# A nanobody against a Flexistipes phosphoesterase

## The starting design

The target is a phosphoesterase from Flexistipes, possibly a single domain of it, and the binder is a 123-residue nanobody (VHH).

Target sequence: MRILIISDTHTDSIKKLPKKILAELSKADLVVHAGDYTDFRLYKELEEVAASFAGIKGNMDMQTEFQSVPDKMDFECGNYKIGISHGSGAPHNIISRLMYLHEATDIIIFGHTHSPAHEKVNGKTFINPGSLSQNRWRNDKTYAILEIDNGSYDLQIKNVEE

Starting design: QVQLVETGGGLVQAGGSLRLSCVASGGDTNFDNMGWFRQAPGKERDFVAGILVRFGITYYQDSVKGRFTISRDNAKNTVYLQMNSLKPEDTAVYYCKAFRSRGSGVGPAFEVWGRGTLVTVSS

Modelled complex:
Amino acid sequence: MRILIISDTHTDSIKKLPKKILAELSKADLVVHAGDYTDFRLYKELEEVAASFAGIKGNMDMQTEFQSVPDKMDFECGNYKIGISHGSGAPHNIISRLMYLHEATDIIIFGHTHSPAHEKVNGKTFINPGSLSQNRWRNDKTYAILEIDNGSYDLQIKNVEE
Amino acid sequence: QVQLVETGGGLVQAGGSLRLSCVASGGDTNFDNMGWFRQAPGKERDFVAGILVRFGITYYQDSVKGRFTISRDNAKNTVYLQMNSLKPEDTAVYYCKAFRSRGSGVGPAFEVWGRGTLVTVSS
Repeated sequence: MRILIISDTHTDSIKKLPKKILAELSKADLVVHAGDYTDFRLYKELEEVAASFAGIKGNMDMQTEFQSVPDKMDFECGNYKIGISHGSGAPHNIISRLMYLHEATDIIIFGHTHSPAHEKVNGKTFINPGSLSQNRWRNDKTYAILEIDNGSYDLQIKNVEE
Repeated sequence: QVQLVETGGGLVQAGGSLRLSCVASGGDTNFDNMGWFRQAPGKERDFVAGILVRFGITYYQDSVKGRFTISRDNAKNTVYLQMNSLKPEDTAVYYCKAFRSRGSGVGPAFEVWGRGTLVTVSS
């Protein structure tokens, strides 16, 4: 099972996403968006284009239409319990908040910080795909490919410029 | 034309249980996502629970997690919401939603809503 993980896109159209992302959308079995789209038009376009879509909202997703979008998901795939939430709030304690929010999970996918991460803390794996938007602090636009088999996974965090 | 019909609503005492059913019929019922939403009087329609059909991925609003269970019977084109430990705050009209993406490769994208079923939880 091939999962495309993106976050913090801060755009209004799928056409404004990097070309590599458009190619990965067609290959993925599941597309995960960890929040901060921030236009609901992008949410709907991703939902329509992906073979399957697991999108949660972030702290910048303020349009009325986002009220029907969940702020977290927990699910099972390939014997892994996976949690998704944006990680809104102060960045310095984000790991502690995510652990509390997703107590019964093996893998936690989050966003918010715009910083790609793949870390193991107290037996839990934390994945941040980074951001597909330009920001003042980072020039790299990143995404993640998570491939899950029964009992194992492979994660690649990729730069769209490579 | 695809139609969704919810059943199983009614009046129940706090701490009780109800099972809602949503039956899809009248067209192409190959959906990618099905879910339950609710609207309390004077409030916006809120997400309750969903299922990504292809992978059997279920997800829940925090306030119902551990009390409500979404499930699907593929053979009957039916999604269920088992509601346990009901609270007065769960009183609402419950709506079923179904969605299909273009990316699924089985046809055009569409979205359909049921007409809703009323759940009243008395204290």

Numbering runs sequentially along each chain and follows no antibody scheme. Every structure and outcome here comes from computational prediction, and none has been confirmed by experiment.

The binder's CDR2 lies across a group of target strands. Its Phe55 rests against target Met1, Asp29 and Ser52, while its Arg54 forms a salt bridge with Asp29. Binder Ile57 meets target Phe75, and binder Tyr59 meets Pro70 and Met73. CDR3 follows the target helix carrying Lys44, Glu47 and Glu48, and framework residues reach the region around target Ser68.

Each candidate is made from, and compared with, the parent sequence, meaning the best design so far. Substitutions always refer to the binder.

## CDR2 side chains and the CDR3 backbone

When p.Phe55Tyr goes into CDR2, predicted affinity for the target falls. The tyrosine keeps the ring's neighbours and adds hydrogen bonds to target Asp29, including its backbone. However, binder Arg54 loses its salt bridge to that aspartate, so the new hydroxyl may be displacing a more useful partner. The parent stays.

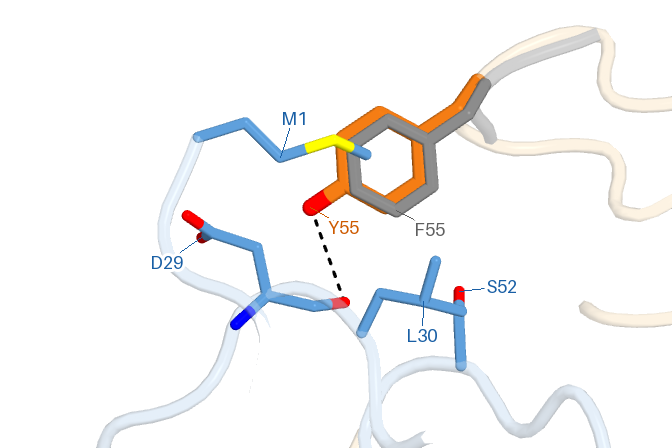
The p.Phe55Tyr substitution beside target Met1, Asp29, Leu30 and Ser52, with the old side chain gray, the new one orange and target residues blue. Dashes in these pictures mark polar contacts in a single prediction; the discussion ignores those that don't recur across predictions.

With p.Ile57Leu and p.Tyr59Trp in CDR2 and p.Arg102Met in CDR3, predicted binding comes out weaker than for the parent. Leu57 touches target Met73 as well as Phe75, and Trp59 covers the same residues as the tyrosine. Met102 keeps the backbone hydrogen bond to target Glu48 but cannot form arginine's salt bridge, and some framework contacts also disappear. This candidate alone cannot show which substitution is responsible, and it is set aside.

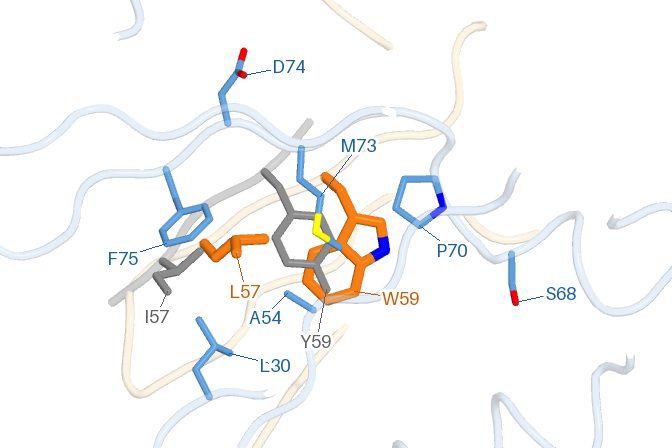
The p.Ile57Leu and p.Tyr59Trp substitutions near target Pro70, Met73 and Phe75.

As a variant of the parent, p.Arg102Pro is predicted to be a far weaker binder. No reliable placement on the target emerges. Arg102 meets target Glu48 through both a salt bridge and a backbone hydrogen bond. Proline has no charge or amide hydrogen and restricts the backbone, so it plausibly disrupts this stretch of CDR3.

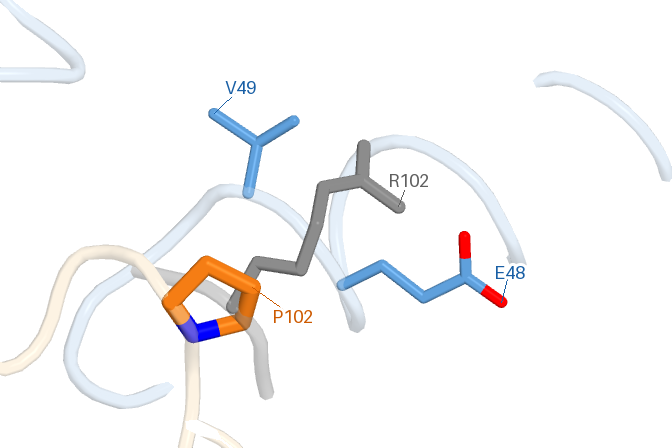
The p.Arg102Pro substitution with target Glu48 and Val49.

When p.Tyr59Trp is introduced alone, predicted affinity rises. The larger ring still lies against target Pro70 and Met73 and may cover this nonpolar patch more fully. Binder Asn33 gains a hydrogen bond to target Glu47, and binder Phe55 reaches Leu30. The framework gives up some contact with target Ser68 and Pro70, along with a salt bridge to Lys72. This candidate becomes the parent, and it suggests that the earlier triple suffered from p.Ile57Leu, p.Arg102Met or both.

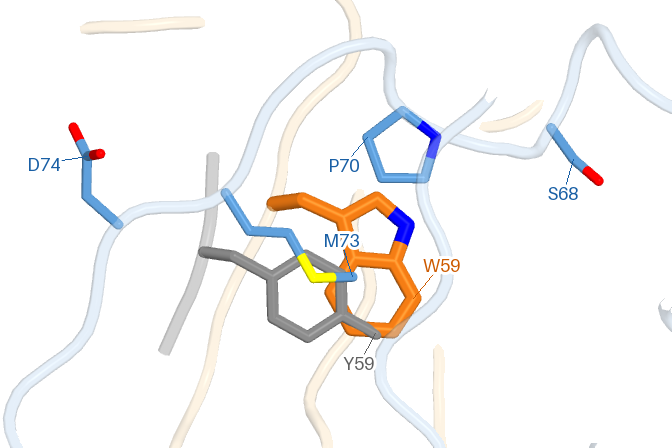
The p.Tyr59Trp substitution beside target Ser68, Pro70, Met73 and Asp74.

## Around target Glu47 and Asp29

With p.Phe99Gln in CDR3, computed binding is far weaker than for the parent. Phenylalanine lies against target Glu47 and Glu48. Glutamine replaces this with a hydrogen bond to Glu47, while binder Asn33 loses its own bond to that residue. Glutamates have nonpolar stems beneath their charged tips, and covering a stem seems to be worth more here than bonding to the residue.

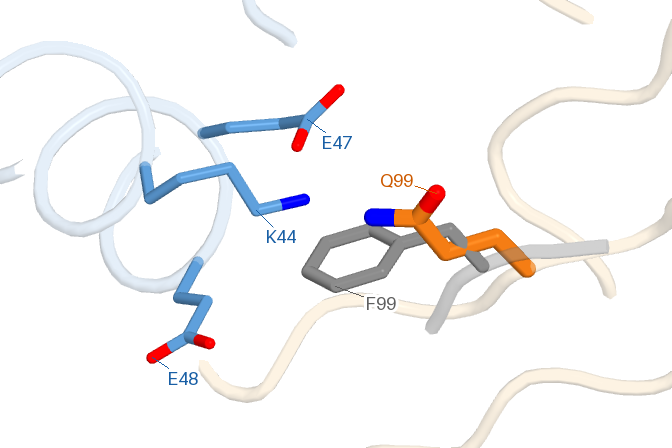
The p.Phe99Gln substitution near target Lys44, Glu47 and Glu48.

The CDR2 variant p.Arg54Glu is expected to bind much more weakly than the parent. Its position on the target cannot be established with confidence. Arginine both touches target Asp29 and pairs with its charge, so the reversal probably turns an attraction into a repulsion.

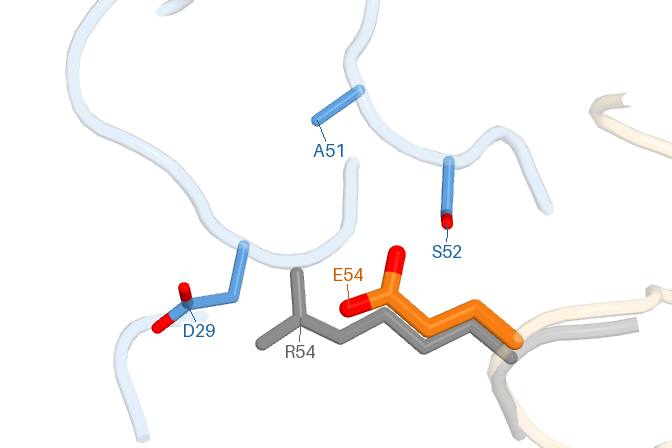
The p.Arg54Glu variant laid onto the parent's pose, with target Asp29, Ala51 and Ser52.

When p.Asn33Lys in CDR1, p.Arg54Thr in CDR2 and p.Arg102Ile in CDR3 go in together, predicted affinity falls sharply. Lys33 forms a salt bridge with target Glu47, and Ile102 preserves the backbone bond to Glu48. Thr54, however, finds no consistent partner, and binder Ala109 leaves target Glu48. Losing the pairing with target Asp29 fits the other results involving Arg54, although its share cannot be separated here. The parent still differs from the start only by p.Tyr59Trp.

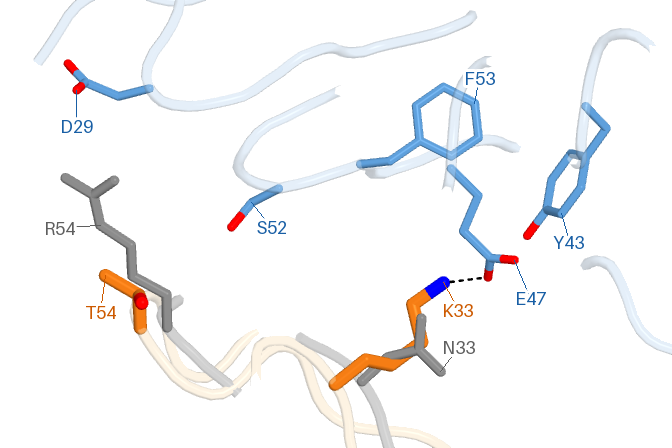
The p.Asn33Lys and p.Arg54Thr substitutions with target Asp29, Glu47 and Ser52.

## The strand surface and the end of the helix

With p.Ile57Trp in CDR2, modelled binding is weaker than for the parent. Isoleucine at this stage touches target Met73 and Phe75. Tryptophan keeps Phe75 but trades Met73 for Leu30, and binder Glu111 gains a salt bridge to target Lys44. These contacts do not clearly explain the decline, though the ring may fit this spot less well.

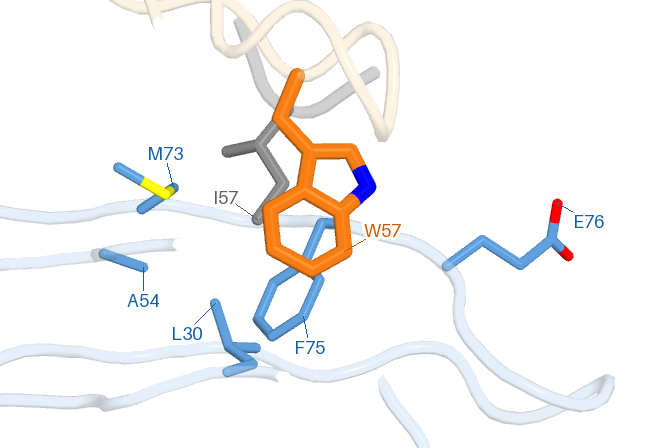
The p.Ile57Trp substitution among target Leu30, Met73 and Phe75.

As a variant of the parent, p.Gly103Arg in CDR3 is a far weaker binder in the prediction. Arginine hydrogen-bonds to the backbone of target Leu25 and Ser26 and touches Ser26, Val49 and Ala51. Yet the glycine's backbone bond to target Glu48 is gone. A likely reading is that glycine lets the loop hug the end of the helix, and that new side-chain contacts do not compensate for disturbing it.

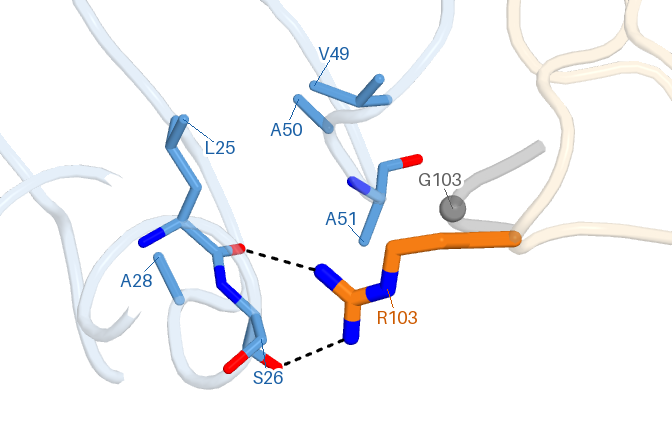
The p.Gly103Arg substitution near target Leu25, Ser26, Val49 and Ala51.

When p.Ile57Leu, p.Phe99Ala and p.Gly103Leu are combined, expected affinity drops steeply. The prediction settles on no trustworthy complex. Alanine removes most of the side chain that covers target Glu47 and Glu48, leucine adds bulk where glycine bonds to Glu48, and position 57 changes shape beside target Met73 and Phe75. Any of these could contribute.

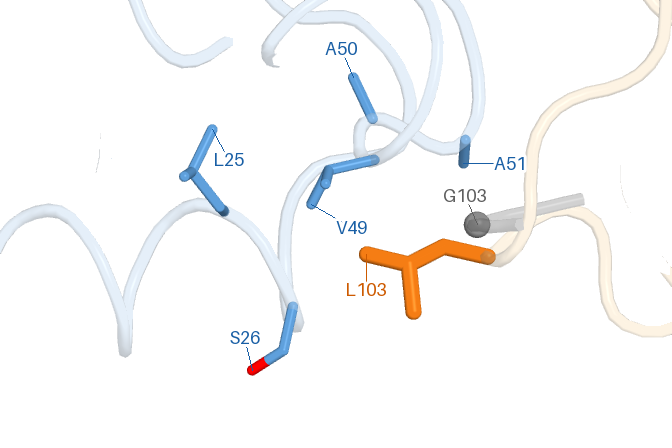
The p.Gly103Leu substitution with target Leu25, Ser26, Val49, Ala50 and Ala51.

With p.Leu52Ile, p.Phe55Leu and p.Trp59Asp, all in CDR2, predicted binding is far weaker than for the parent. The nanobody adopts a different pose, with Ile52 against target Val49, Leu55 against Ile14, and Asp59 against Leu22 and Ala23. Removing both aromatic rings, and putting a charge where target Pro70 and Met73 were covered, may leave too little to hold CDR2 on the strands. No single substitution can be blamed.

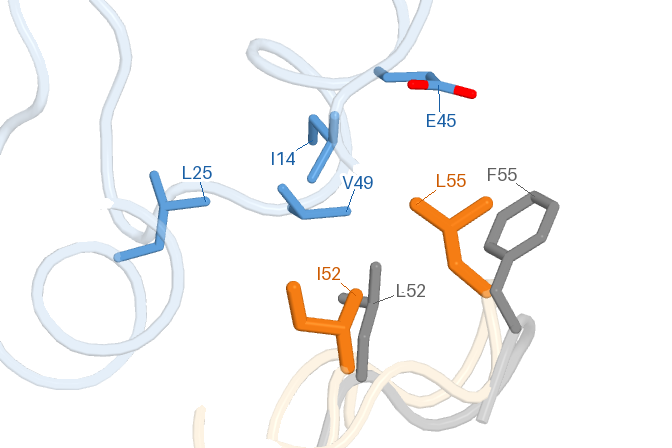
The p.Phe55Leu and p.Leu52Ile substitutions, with the old binder laid onto the new pose near target Ile14, Leu25, Glu45 and Val49.

Tried again on the parent carrying Trp59, p.Phe55Tyr gives a far weaker predicted binder. Tyrosine keeps target Met1 and Asp29 but loses Leu30 and Ser52, and this time adds no hydrogen bonds. Framework salt bridges form to target Lys72 and Asp74, while binder Asn33 loses its bond to Glu47. Binder Arg54 again loses its salt bridge with target Asp29, strengthening the inference that the hydroxyl interferes with that pair. The parent stays.

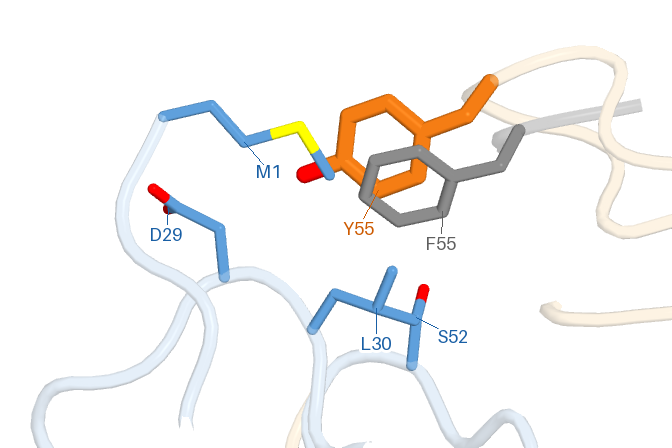
The p.Phe55Tyr substitution with target Met1, Asp29, Leu30 and Ser52.

## From the helix face to target Ser52

When p.Phe99Ile goes into CDR3, predicted affinity rises. Isoleucine stays against target Glu47 but no longer touches Glu48. Binder Ser104 now meets target Ala51, and binder Glu111 pairs with Lys44, although it also approaches the like-charged Glu47. Set beside the glutamine result, this suggests that position 99 needs nonpolar character rather than a ring, and that a compact side chain may help the loop settle. The substitution is carried into the parent.

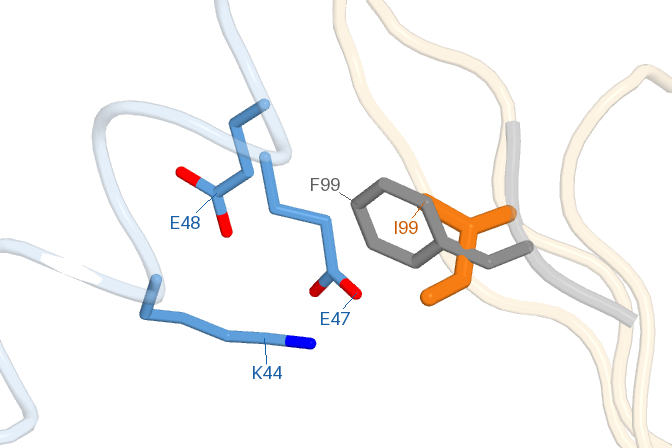
The p.Phe99Ile substitution near target Lys44, Glu47 and Glu48.

With p.Asp32Ser in CDR1, computed binding is about equal to the parent's. Aspartate's hydrogen bond to target Ser52 goes, and serine only grazes Glu47 and Ala51. Binder Leu52 gains target Phe53, binder Ser104 leaves Ala51, and binder Glu111 is no longer close to Glu47. Either the lost bond matters little or these shifts offset it. The parent is unchanged.

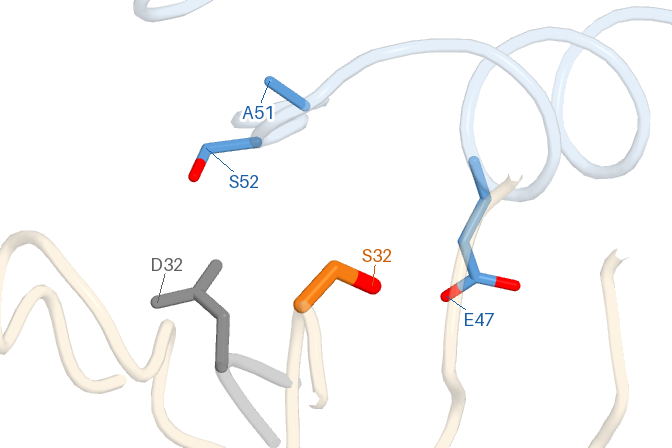
The p.Asp32Ser substitution beside target Glu47, Ala51 and Ser52.

As a variant of the parent, the combination of p.Asp32Ser, p.Leu52Val in CDR2 and p.Ser104Arg in CDR3 is a stronger predicted binder. Ser32 again makes only glancing contact. Val52 touches target Ser52 where leucine touched Ala54, and Arg104 rests against Ala51 without forming a salt bridge. Binder Arg102 gains target Val49, and binder Glu111 loses its unfavorable closeness to Glu47. Since p.Asp32Ser alone is neutral, the gain probably involves one or both of the others, but neither is isolated. All three join the parent.

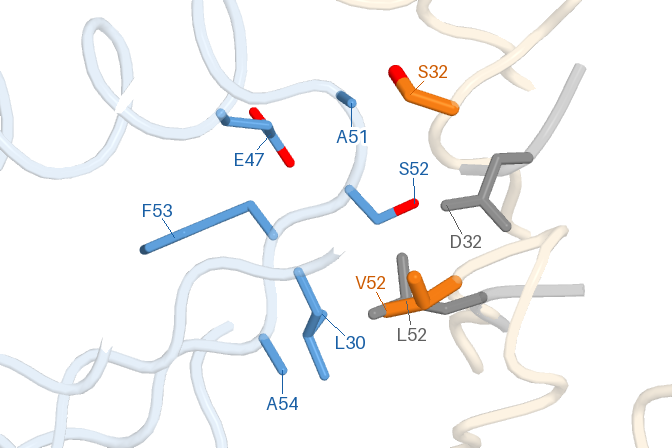
The p.Leu52Val and p.Asp32Ser substitutions near target Glu47, Ala51, Ser52, Phe53 and Ala54.

When p.Phe55Asp goes into CDR2, predicted affinity falls sharply. The binder has no dependable position on the target. The substitution removes the ring that covers target Met1, Asp29, Leu30 and Ser52, and would place a negative charge beside Asp29. Lost nonpolar contact and repulsion probably both contribute, and the parent keeps Phe55.

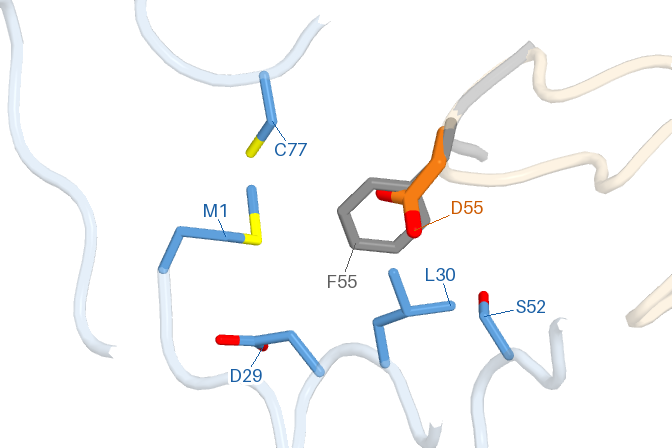
The p.Phe55Asp variant laid onto the parent's pose, with target Met1, Asp29, Leu30, Ser52 and Cys77.

## What this target asks of a binder

The best design overall carries p.Asp32Ser, p.Leu52Val, p.Tyr59Trp, p.Phe99Ile and p.Ser104Arg. It is predicted to bind far better than the starting design, and its interface is modelled with confidence.

Final design: QVQLVETGGGLVQAGGSLRLSCVASGGDTNFSNMGWFRQAPGKERDFVAGIVVRFGITWYQDSVKGRFTISRDNAKNTVYLQMNSLKPEDTAVYYCKAIRSRGRGVGPAFEVWGRGTLVTVSS

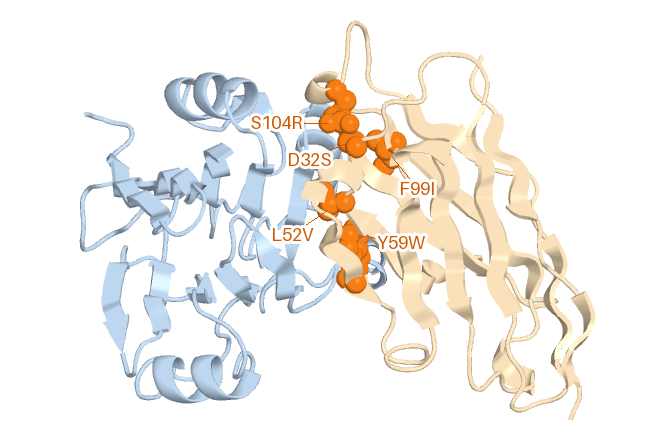
The whole final complex, with the target pale blue, the binder pale orange and the side chains that differ from the start as orange spheres.

On the target's strands, the predictions favor a nonpolar CDR2 face with a well-placed positive charge. Binder Phe55 covers target Met1, Leu30 and Ser52, next to binder Arg54 paired with target Asp29. Binder Ile57 fits among target Leu30, Met73 and Phe75. Tryptophan suits position 59, where it covers target Pro70 and Met73 and, in the final design, hydrogen-bonds to the backbone of Ser68.

Along the helix, the predictions favor a compact nonpolar side chain at binder position 99, against target Glu47. They also favor keeping Arg102 and Gly103, whose backbones bond to target Glu48 and Val49 in the final design. Ser32, Val52 and Arg104 are supported only as a set.

The predictions weigh against a negative charge facing target Asp29, a hydroxyl on the ring at binder position 55, tryptophan at 57, glutamine at 99, proline at 102 and a bulky side chain at 103. New hydrogen bonds and salt bridges repeatedly fail to help when they come at the cost of the Asp29 pairing, the nonpolar cover or the close fit of the CDR3 backbone.